# Editing a minibinder against an MpsC domain protein

Our target is the Na+-translocating membrane potential-generating system MpsC domain-containing protein from Planctomycetota, or possibly one domain of it: MRTRGELEAEISAAVIRFKRDYMGRGPQEVRTFLVEDVALVRLRGVLTPAEQRLAQVEDPHRGRDLIKQLRVELIEHGRELLEQAVQRILGVRVLSLHTDISTRTGESVLVFSLSSDPVENDDRDLDRGRTGG

Our starting design is a 64-residue minibinder: SKLEKEIKEFTEDLEKFLLNYYRNKYKDEGLSDEELKKKAKTDKFGKFIFKLAKEFVDLLLKQQ

Here is the predicted structure of the unmutated complex.
């Protein structure tokens, strides 16, 4: 049976593979937190050197808007693959995905709303009450 | 230059994304990579992405 920490690590690995294989560049760090019926994934180092330059142009609102527009479109059009990977790992359905990127810090978040708490579906917690021997 | 290399990497990453997206979208049709690239250039989503990419590059070149 897999622990909360093992599930979190598997989600992080899946997000890294998705970003690398599907979007051409992986993040520097991914951390996943499973809290009740939510999976929060925090990514760092997601901006390419070109995007870092664009975030610093003289008209920073336009540069940052383009980065956000492009990233949102890429995630939205790849979301089915990403959600399927999350569902396979957690054994519950993904109801929605919310995402944003900070062009200031180069951090991104993915928030998956889940059909139920995947840790509560872990038979290991139920088995603890049965090990009377 | 450093900027030109960074723009090339950005462009290559974006082309990889679009090829993978259309390969998945048309996976049952047996299309070649050439045909998938043509789909990307004529499709609304692909055209929009190329428009954003052009604006992205134009702004970077103006900064220079």
């Amino acid at each position: 049976m897999r622990t909360r920490g093992e599930l979190e690590a598997e989600i992080s690995a899946a997000v890294i593979r998705f970003k690398r294989d599907y979007m051409g560049r992986g993040p520097q760090e991914v951390r996943t937190f499973l809290v009740e019926d939510v999976a929060l994934v925090r990514l760092r180092g997601v901006l390419t050197p070109a995007e870092q330059r664009l975030a610093q142009v003289e008209d920073p609102h336009r540069g940052r808007d383009l980065i956000k527009q492009l990233r949102v479109e890429l995630i939205e059009h790849g979301r089915e693959l990403l959600e399927q990977a999350v569902q396979r790992i957690l054994g519950v359905r993904v109801l929605s995905l919310h995402t944003d990127i900070s062009t200031r810090t180069g951090e991104s978040v993915l928030v998956f709303s889940l059909s139920s708490d995947p840790v509560e579906n872990d038979d290991r917690d139920l088995d603890r009450g049965r090990t009377g021997g | 230059s450093k900027l030109e290399k960074e723009i090339k990497e950005f462009t290559e990453d974006l082309e990889k994304f679009l090829l993978n997206y259309y390969r998945n979208k048309y996976k049952d049709e047996g299309l070649s990579d050439e045909e998938l690239k043509k789909k990307a250039k004529t499709d609304k989503f692909g055209k929009f992405i190329f428009k954003l990419a052009k604006e992205f590059v134009d702004l970077l070149l103006k900064q220079q």

The site is mostly helical. It takes in target Asp21 to Arg25, a stretch from Thr48 to Glu58, and a surface running from Arg62 through Leu70 and Leu74 to Leu81. The binder faces it with its first and third helices.

All the structures and binding effects here are model predictions, and experiments might show something different. Each trial edits the best design so far, which we call the current lead.

## Trial 1: L3V + F45Y + E55K

We begin with binder Leu3, which rests on target Arg53, and Phe45, which rests on His77. Binder Glu55 touches target Leu66 and forms a salt bridge with Arg62. Should the binder carry L3V + F45Y + E55K, its affinity is predicted to fall.

The variant cannot be placed reliably, so we have no contacts to explain this. Lysine might repel target Arg62, but that is a guess.

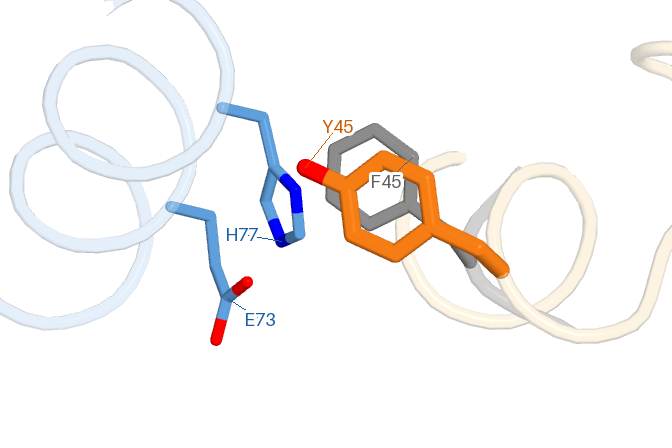
F45Y beside target Glu73 and His77, with the old side chain gray, the new one orange and target residues blue. In every panel, a dashed line is a polar contact in that particular model; the text goes by what most predictions agree on, which may be fewer bonds.

## Trial 2: L3Q + F56V

In the starting design, Leu3 lies against target Arg53, and Phe56 covers target Ala50, Glu51 and Leu54. With that design as the baseline, L3Q + F56V lowers predicted affinity.

The glutamine only grazes Arg53, and the valine keeps just Leu54. Either loss of packing could be responsible.

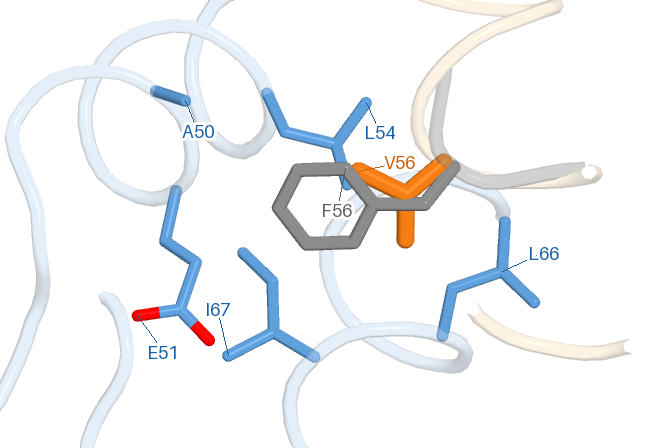
F56V with target Ala50, Glu51 and Leu54.

## Trial 3: L14M + F17I

Binder Leu14 hardly reaches target Leu70 and Leu74, while Phe17 sits on target Tyr22 and Leu74. Once L14M + F17I is made, the binder is expected to grip more tightly than the current lead, so we keep both edits.

The methionine settles on Leu70, and the isoleucine adds target Met23 and Gly24 to the ring's contacts. A closer nonpolar fit probably helps, though we cannot divide the credit. The gain comes even as binder Glu55 loses its salt bridge.

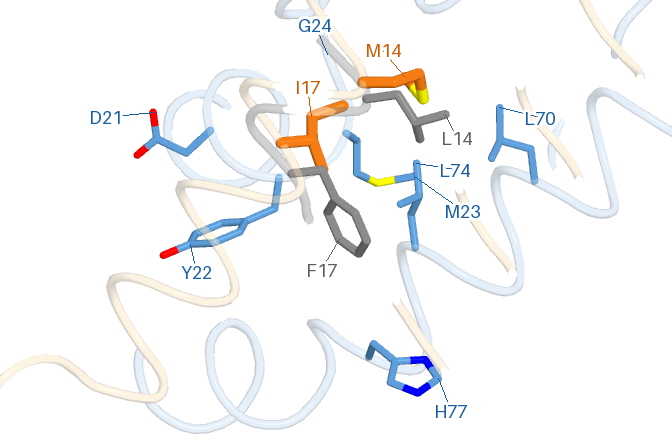
L14M + F17I with target Tyr22, Met23, Gly24, Leu70 and Leu74.

## Trial 4: D13V

In the current lead, Asp13 forms a salt bridge with target Arg25. The D13V variant looks like a worse binder in the model.

Valine touches target Gly24 but cannot pair with arginine, which suggests that this loop prefers an acidic partner.

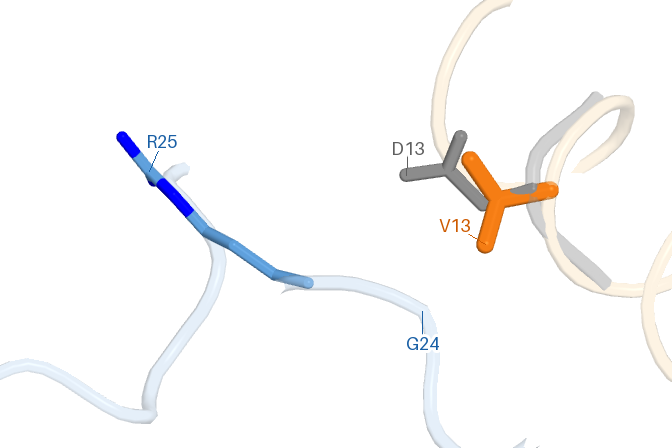
D13V with target Gly24 and Arg25.

## Trial 5: Y21M + Q63E

Binder Tyr21 lies against target Tyr22 and His77. Binder Gln63 touches target Val57 and Glu58, hydrogen bonding to the latter's backbone. With Y21M + Q63E introduced, computed affinity falls.

Those contacts survive, and the methionine adds target Leu74. However, an aromatic ring is gone, the new glutamate brings negative charge close to Glu58, and binder Glu9 loses its salt bridge to target Arg25. Any of these could contribute.

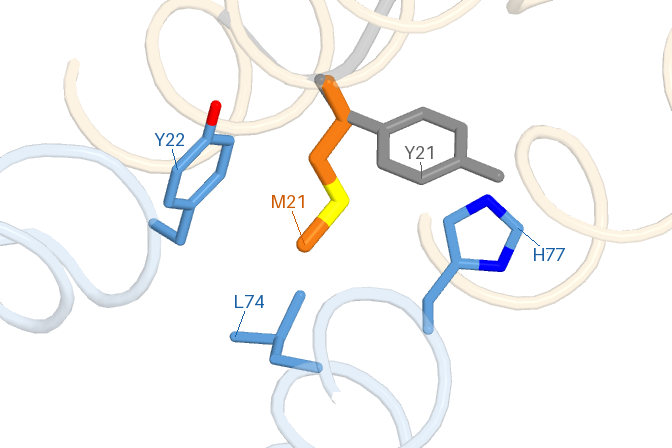
Y21M with target Tyr22, Leu74 and His77.

## Trial 6: N20M + Y21L

Binder Asn20 hydrogen bonds to the backbone of target Asp21 and touches Tyr22, while binder Tyr21 meets target Tyr22 and His77. The predicted outcome of N20M + Y21L is a large loss of binding.

Both replacements still make contact, but methionine's side chain cannot donate that hydrogen bond, and leucine has no flat ring to offer its aromatic neighbours. Both changes may matter.

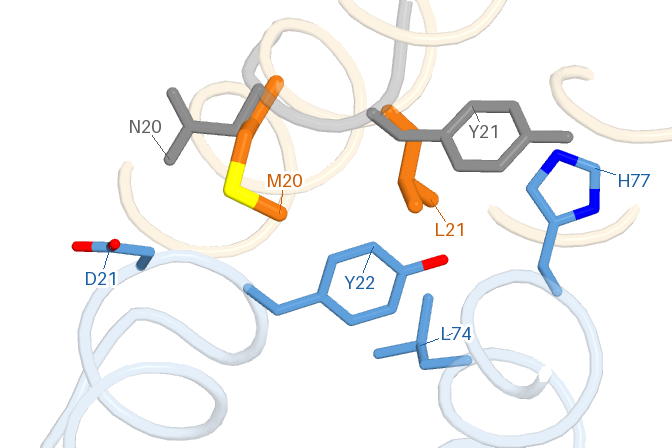
N20M + Y21L with target Asp21, Tyr22 and His77.

## Trial 7: F56M

Now we return to binder Phe56, over target Ala50, Glu51 and Leu54. Should the binder carry F56M, its affinity is predicted to rise sharply. This becomes the current lead.

Methionine gives up Ala50, keeps the others, and reaches target Leu66, Ile67 and Leu70. This edit alone earns the credit, and the likely reason is that a flexible chain can follow a hydrophobic surface that the rigid ring cannot.

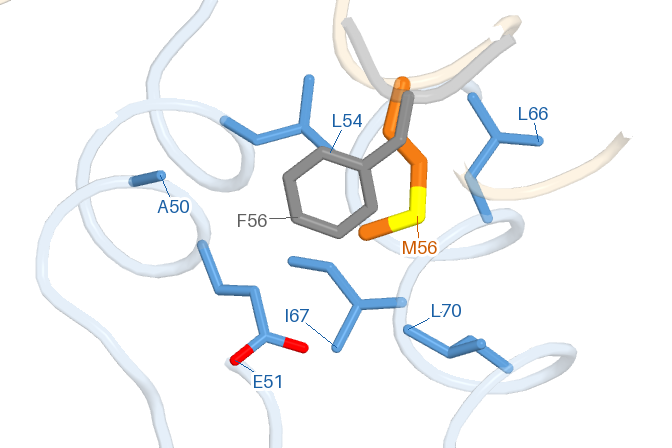
F56M with target Leu54, Leu66, Ile67 and Leu70.

## Trial 8: I17V + Q63V

Binder Ile17 touches target Tyr22, Met23, Gly24 and Leu74, and Gln63 rests on target Val57. Against the current lead, I17V + Q63V keeps modelled affinity near baseline, and we leave it behind.

Binder Val17 retains only Tyr22 and Met23, while Val63 stays on Val57. A new hydrogen bond from binder Tyr21 to the backbone of target Tyr22 may offset the lost packing.

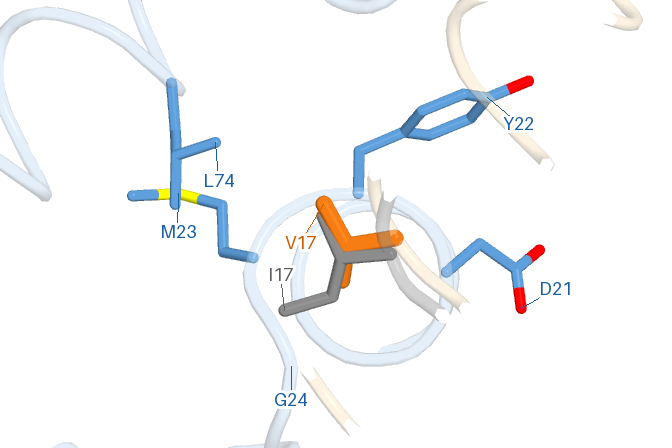
I17V with target Tyr22, Met23, Gly24 and Leu74.

## Trial 9: N24H

Binder Asn24 leans on target Tyr22. Once N24H is made, the binder is expected to grip about as tightly as the current lead, which stays in place.

Histidine meets target Leu81 instead, apparently an even trade.

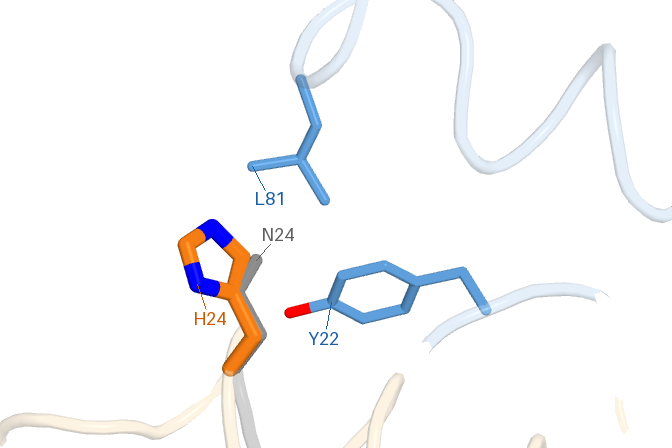
N24H with target Tyr22 and Leu81.

## Trial 10: M14K + F45V + I49M

Binder Met14 touches target Leu70, Phe45 touches target Glu73 and His77, and Ile49 touches target Leu70, Glu73 and Leu74. In the model, M14K + F45V + I49M looks like a worse binder than the current lead.

The lysine gains a hydrogen bond to the backbone of target Met23, and the methionine adds His77. But the valine loses Glu73, and binder Phe10 comes off Leu70. Placing a charge against that leucine may be costly, although no edit is isolated here.

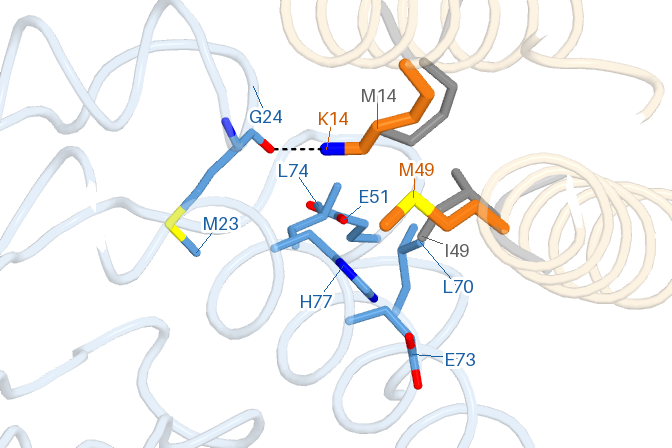
M14K + I49M with target Met23, Leu70, Glu73 and Leu74.

## Trial 11: N20I + L60V

Binder Asn20 touches target Asp21 and Tyr22 and makes its backbone hydrogen bond, while Leu60 covers target Ala50, Arg53 and Leu54. With N20I + L60V introduced, predicted affinity falls steeply.

Isoleucine keeps the packing without the bond, and the shorter valine misses Ala50. Again a large loss accompanies replacing Asn20, which points to that bond without proving its role.

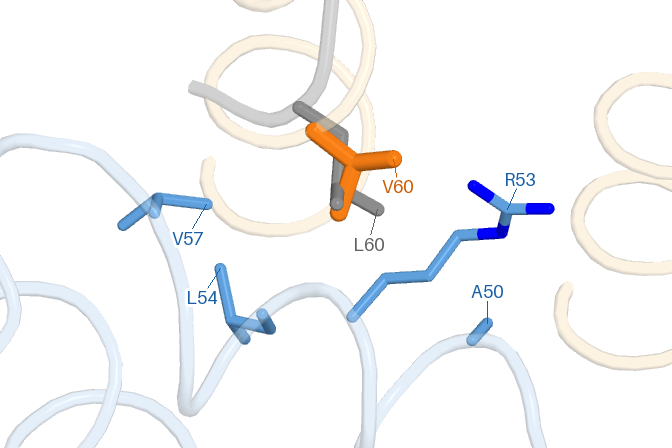
L60V with target Ala50, Arg53 and Leu54.

## Trial 12: D13E + Y21F + Q63N

Binder Asp13 now just brushes target Thr48, and Gln63 rests on target Val57. Binder Tyr21 contacts target Tyr22, Leu74, His77 and Gly78, with a hydrogen bond to the Leu74 backbone. The computed outcome of D13E + Y21F + Q63N is improved binding, and we carry all three forward.

The longer glutamate reaches target Gly24 and hydrogen bonds to the Arg25 backbone. Phenylalanine preserves the ring's packing, so the hydroxyl seems dispensable, and asparagine stays on Val57. The new loop contact is a plausible source of the gain, but any of these edits could contribute.

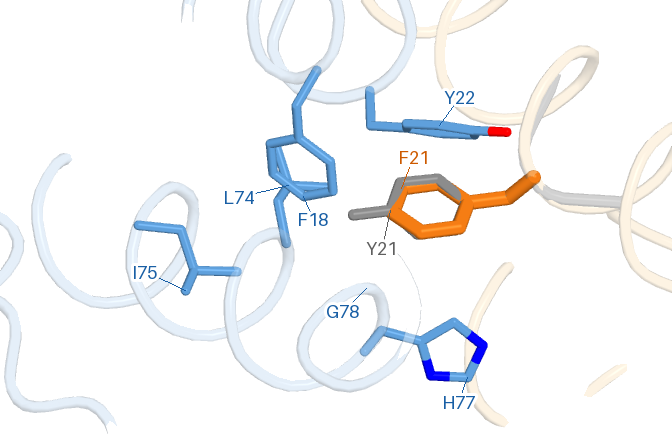
Y21F with target Tyr22, Leu74, His77 and Gly78.

## Trial 13: I17L + I49M + M56W

Binder Ile17 contacts target Tyr22 through Gly24 and Leu74, and Ile49 contacts target Leu70, Glu73 and Leu74. Binder Met56 sits among target Glu51, Leu54, Leu66, Ile67 and Leu70. Should the binder carry I17L + I49M + M56W, its affinity is predicted to drop greatly.

No dependable structure of the complex emerges. Tryptophan may be too bulky for methionine's place, but we have no contacts to confirm it.

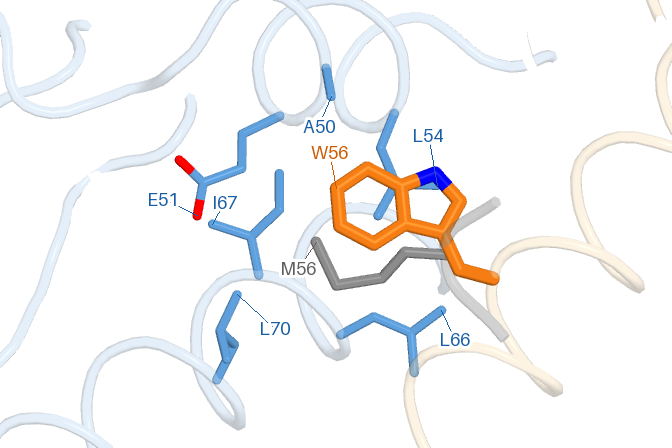
M56W with target Leu54, Leu66, Ile67 and Leu70.

## Trial 14: F10R

Binder Phe10 lies across target Ala50, Glu51 and Leu70. With the current lead as the baseline, F10R lowers predicted affinity by a wide margin.

Arginine touches target Thr48 and Ala50 and forms a salt bridge with Glu51, but it leaves Leu70 and approaches the target's positive Arg71. The new pairing apparently cannot pay for the lost hydrophobic packing and the repulsion.

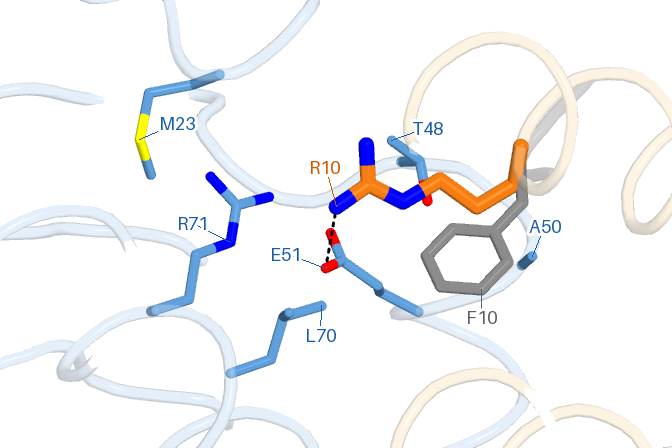
F10R with target Ala50, Glu51, Leu70 and Arg71.

## Trial 15: E6Y + F21K + L59D

Binder Glu6 touches target Pro49 and Ala50 and pairs with Arg53. Binder Phe21 sits among target Tyr22, Leu74, His77 and Gly78, and Leu59 meets target Leu54, Val57 and Arg62. Once E6Y + F21K + L59D is made, the binder is expected to grip far more loosely than the current lead.

Its placement is too uncertain for us to read contacts. Removing a salt bridge and putting charges on largely nonpolar patches could each do harm.

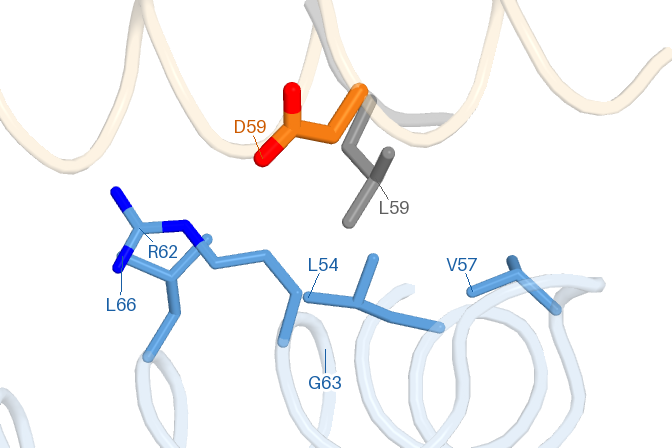
L59D, laid onto the earlier design's pose, with target Leu54, Val57 and Arg62.

## Trial 16: F48L

Binder Phe48 rests against target Glu73. In the model, F48L looks neither better nor worse than the current lead, so we keep phenylalanine.

Leucine still touches Glu73, although binder Phe45 and Ile49 no longer do. Packing on this glutamate probably contributes little.

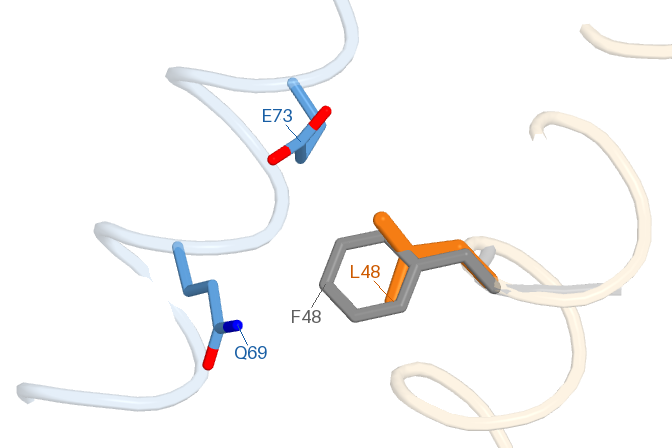
F48L with target Gln69 and Glu73.

## Trial 17: F48L + E55Q

We take binder Phe48, on target Glu73, together with Glu55, which touches target Leu66 and again pairs with Arg62. With F48L + E55Q introduced, computed affinity holds about steady, and neither edit is kept.

The leucine behaves as before, and the glutamine keeps Leu66 without the salt bridge. Since F48L alone is neutral, that bridge appears dispensable.

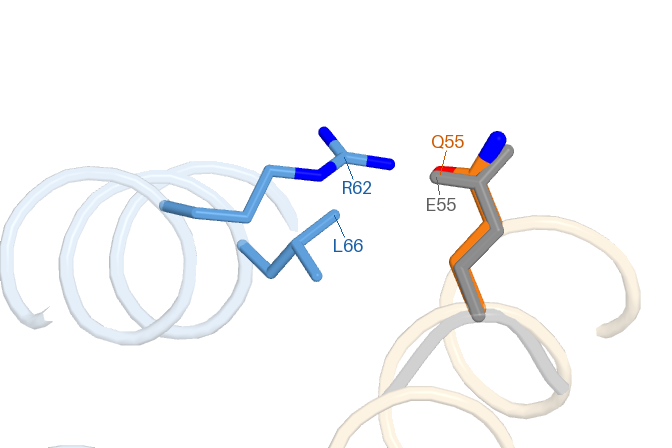
E55Q with target Arg62 and Leu66.

## Trial 18: E13K + N20G + L52Y

Binder Glu13 and Asn20 hydrogen bond to the target backbone at Arg25 and Asp21 respectively, and binder Leu52 lies on target Gln69 and Leu70. The predicted outcome of E13K + N20G + L52Y is a loss of binding.

The lysine trades its backbone bond for a salt bridge with target Glu51, and the tyrosine bonds to the backbone of target Leu66. Glycine makes almost no contact, and binder Ile17 loses target Tyr22 and Gly24. Loosening around that stretch may outweigh the new interactions.

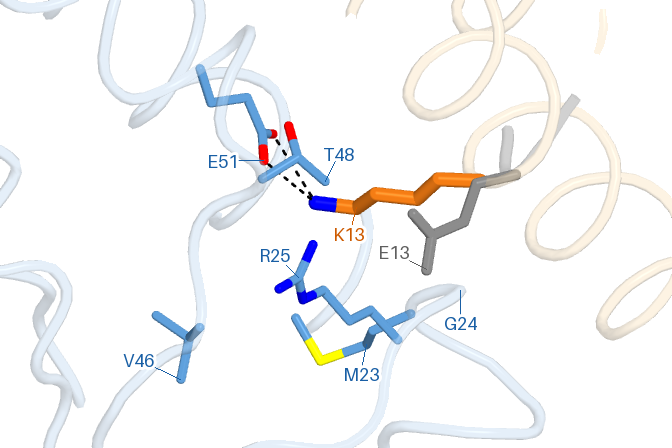
E13K with target Gly24, Arg25 and Glu51.

## What this target wants from a binder

The best design carries D13E + L14M + F17I + Y21F + F56M + Q63N and is predicted to bind far better than the start: SKLEKEIKEFTEEMEKILLNFYRNKYKDEGLSDEELKKKAKTDKFGKFIFKLAKEMVDLLLKNQ

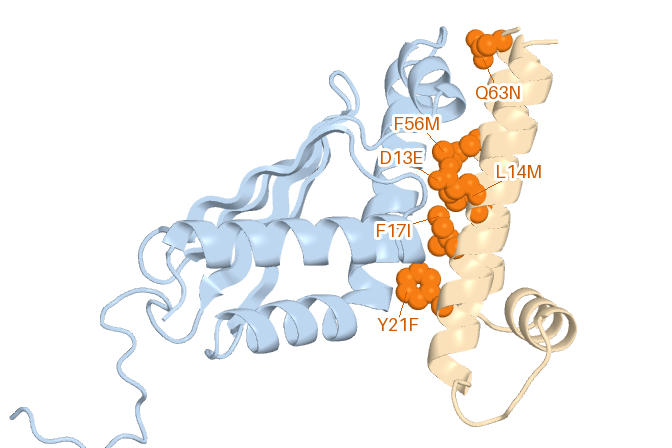
The whole final complex, with the target pale blue, the binder pale orange and the side chains that differ from the start as orange spheres.

The predictions favor a hydrophobic face fitted to target Tyr22, Leu54, Leu70 and Leu74. The clearest evidence is for flexible methionine at binder position 56, and for phenylalanine over arginine at position 10. Combined edits also support methionine at 14, a branched isoleucine or perhaps valine at 17, an aromatic ring at 21, and leucines at 59 and 60.

Beside that face, they favor polar side chains that reach the target's backbone: glutamate at binder position 13 and asparagine at 20. Binder positions 24, 48 and 63 look more tolerant, and position 55 can give up its charge.

They argue against charges at the hydrophobic positions, even when a salt bridge results, and against valine at 13. With less certainty, they also disfavor replacing Asn20, putting methionine at 49, or giving position 56 a side chain as short as valine or as bulky as tryptophan.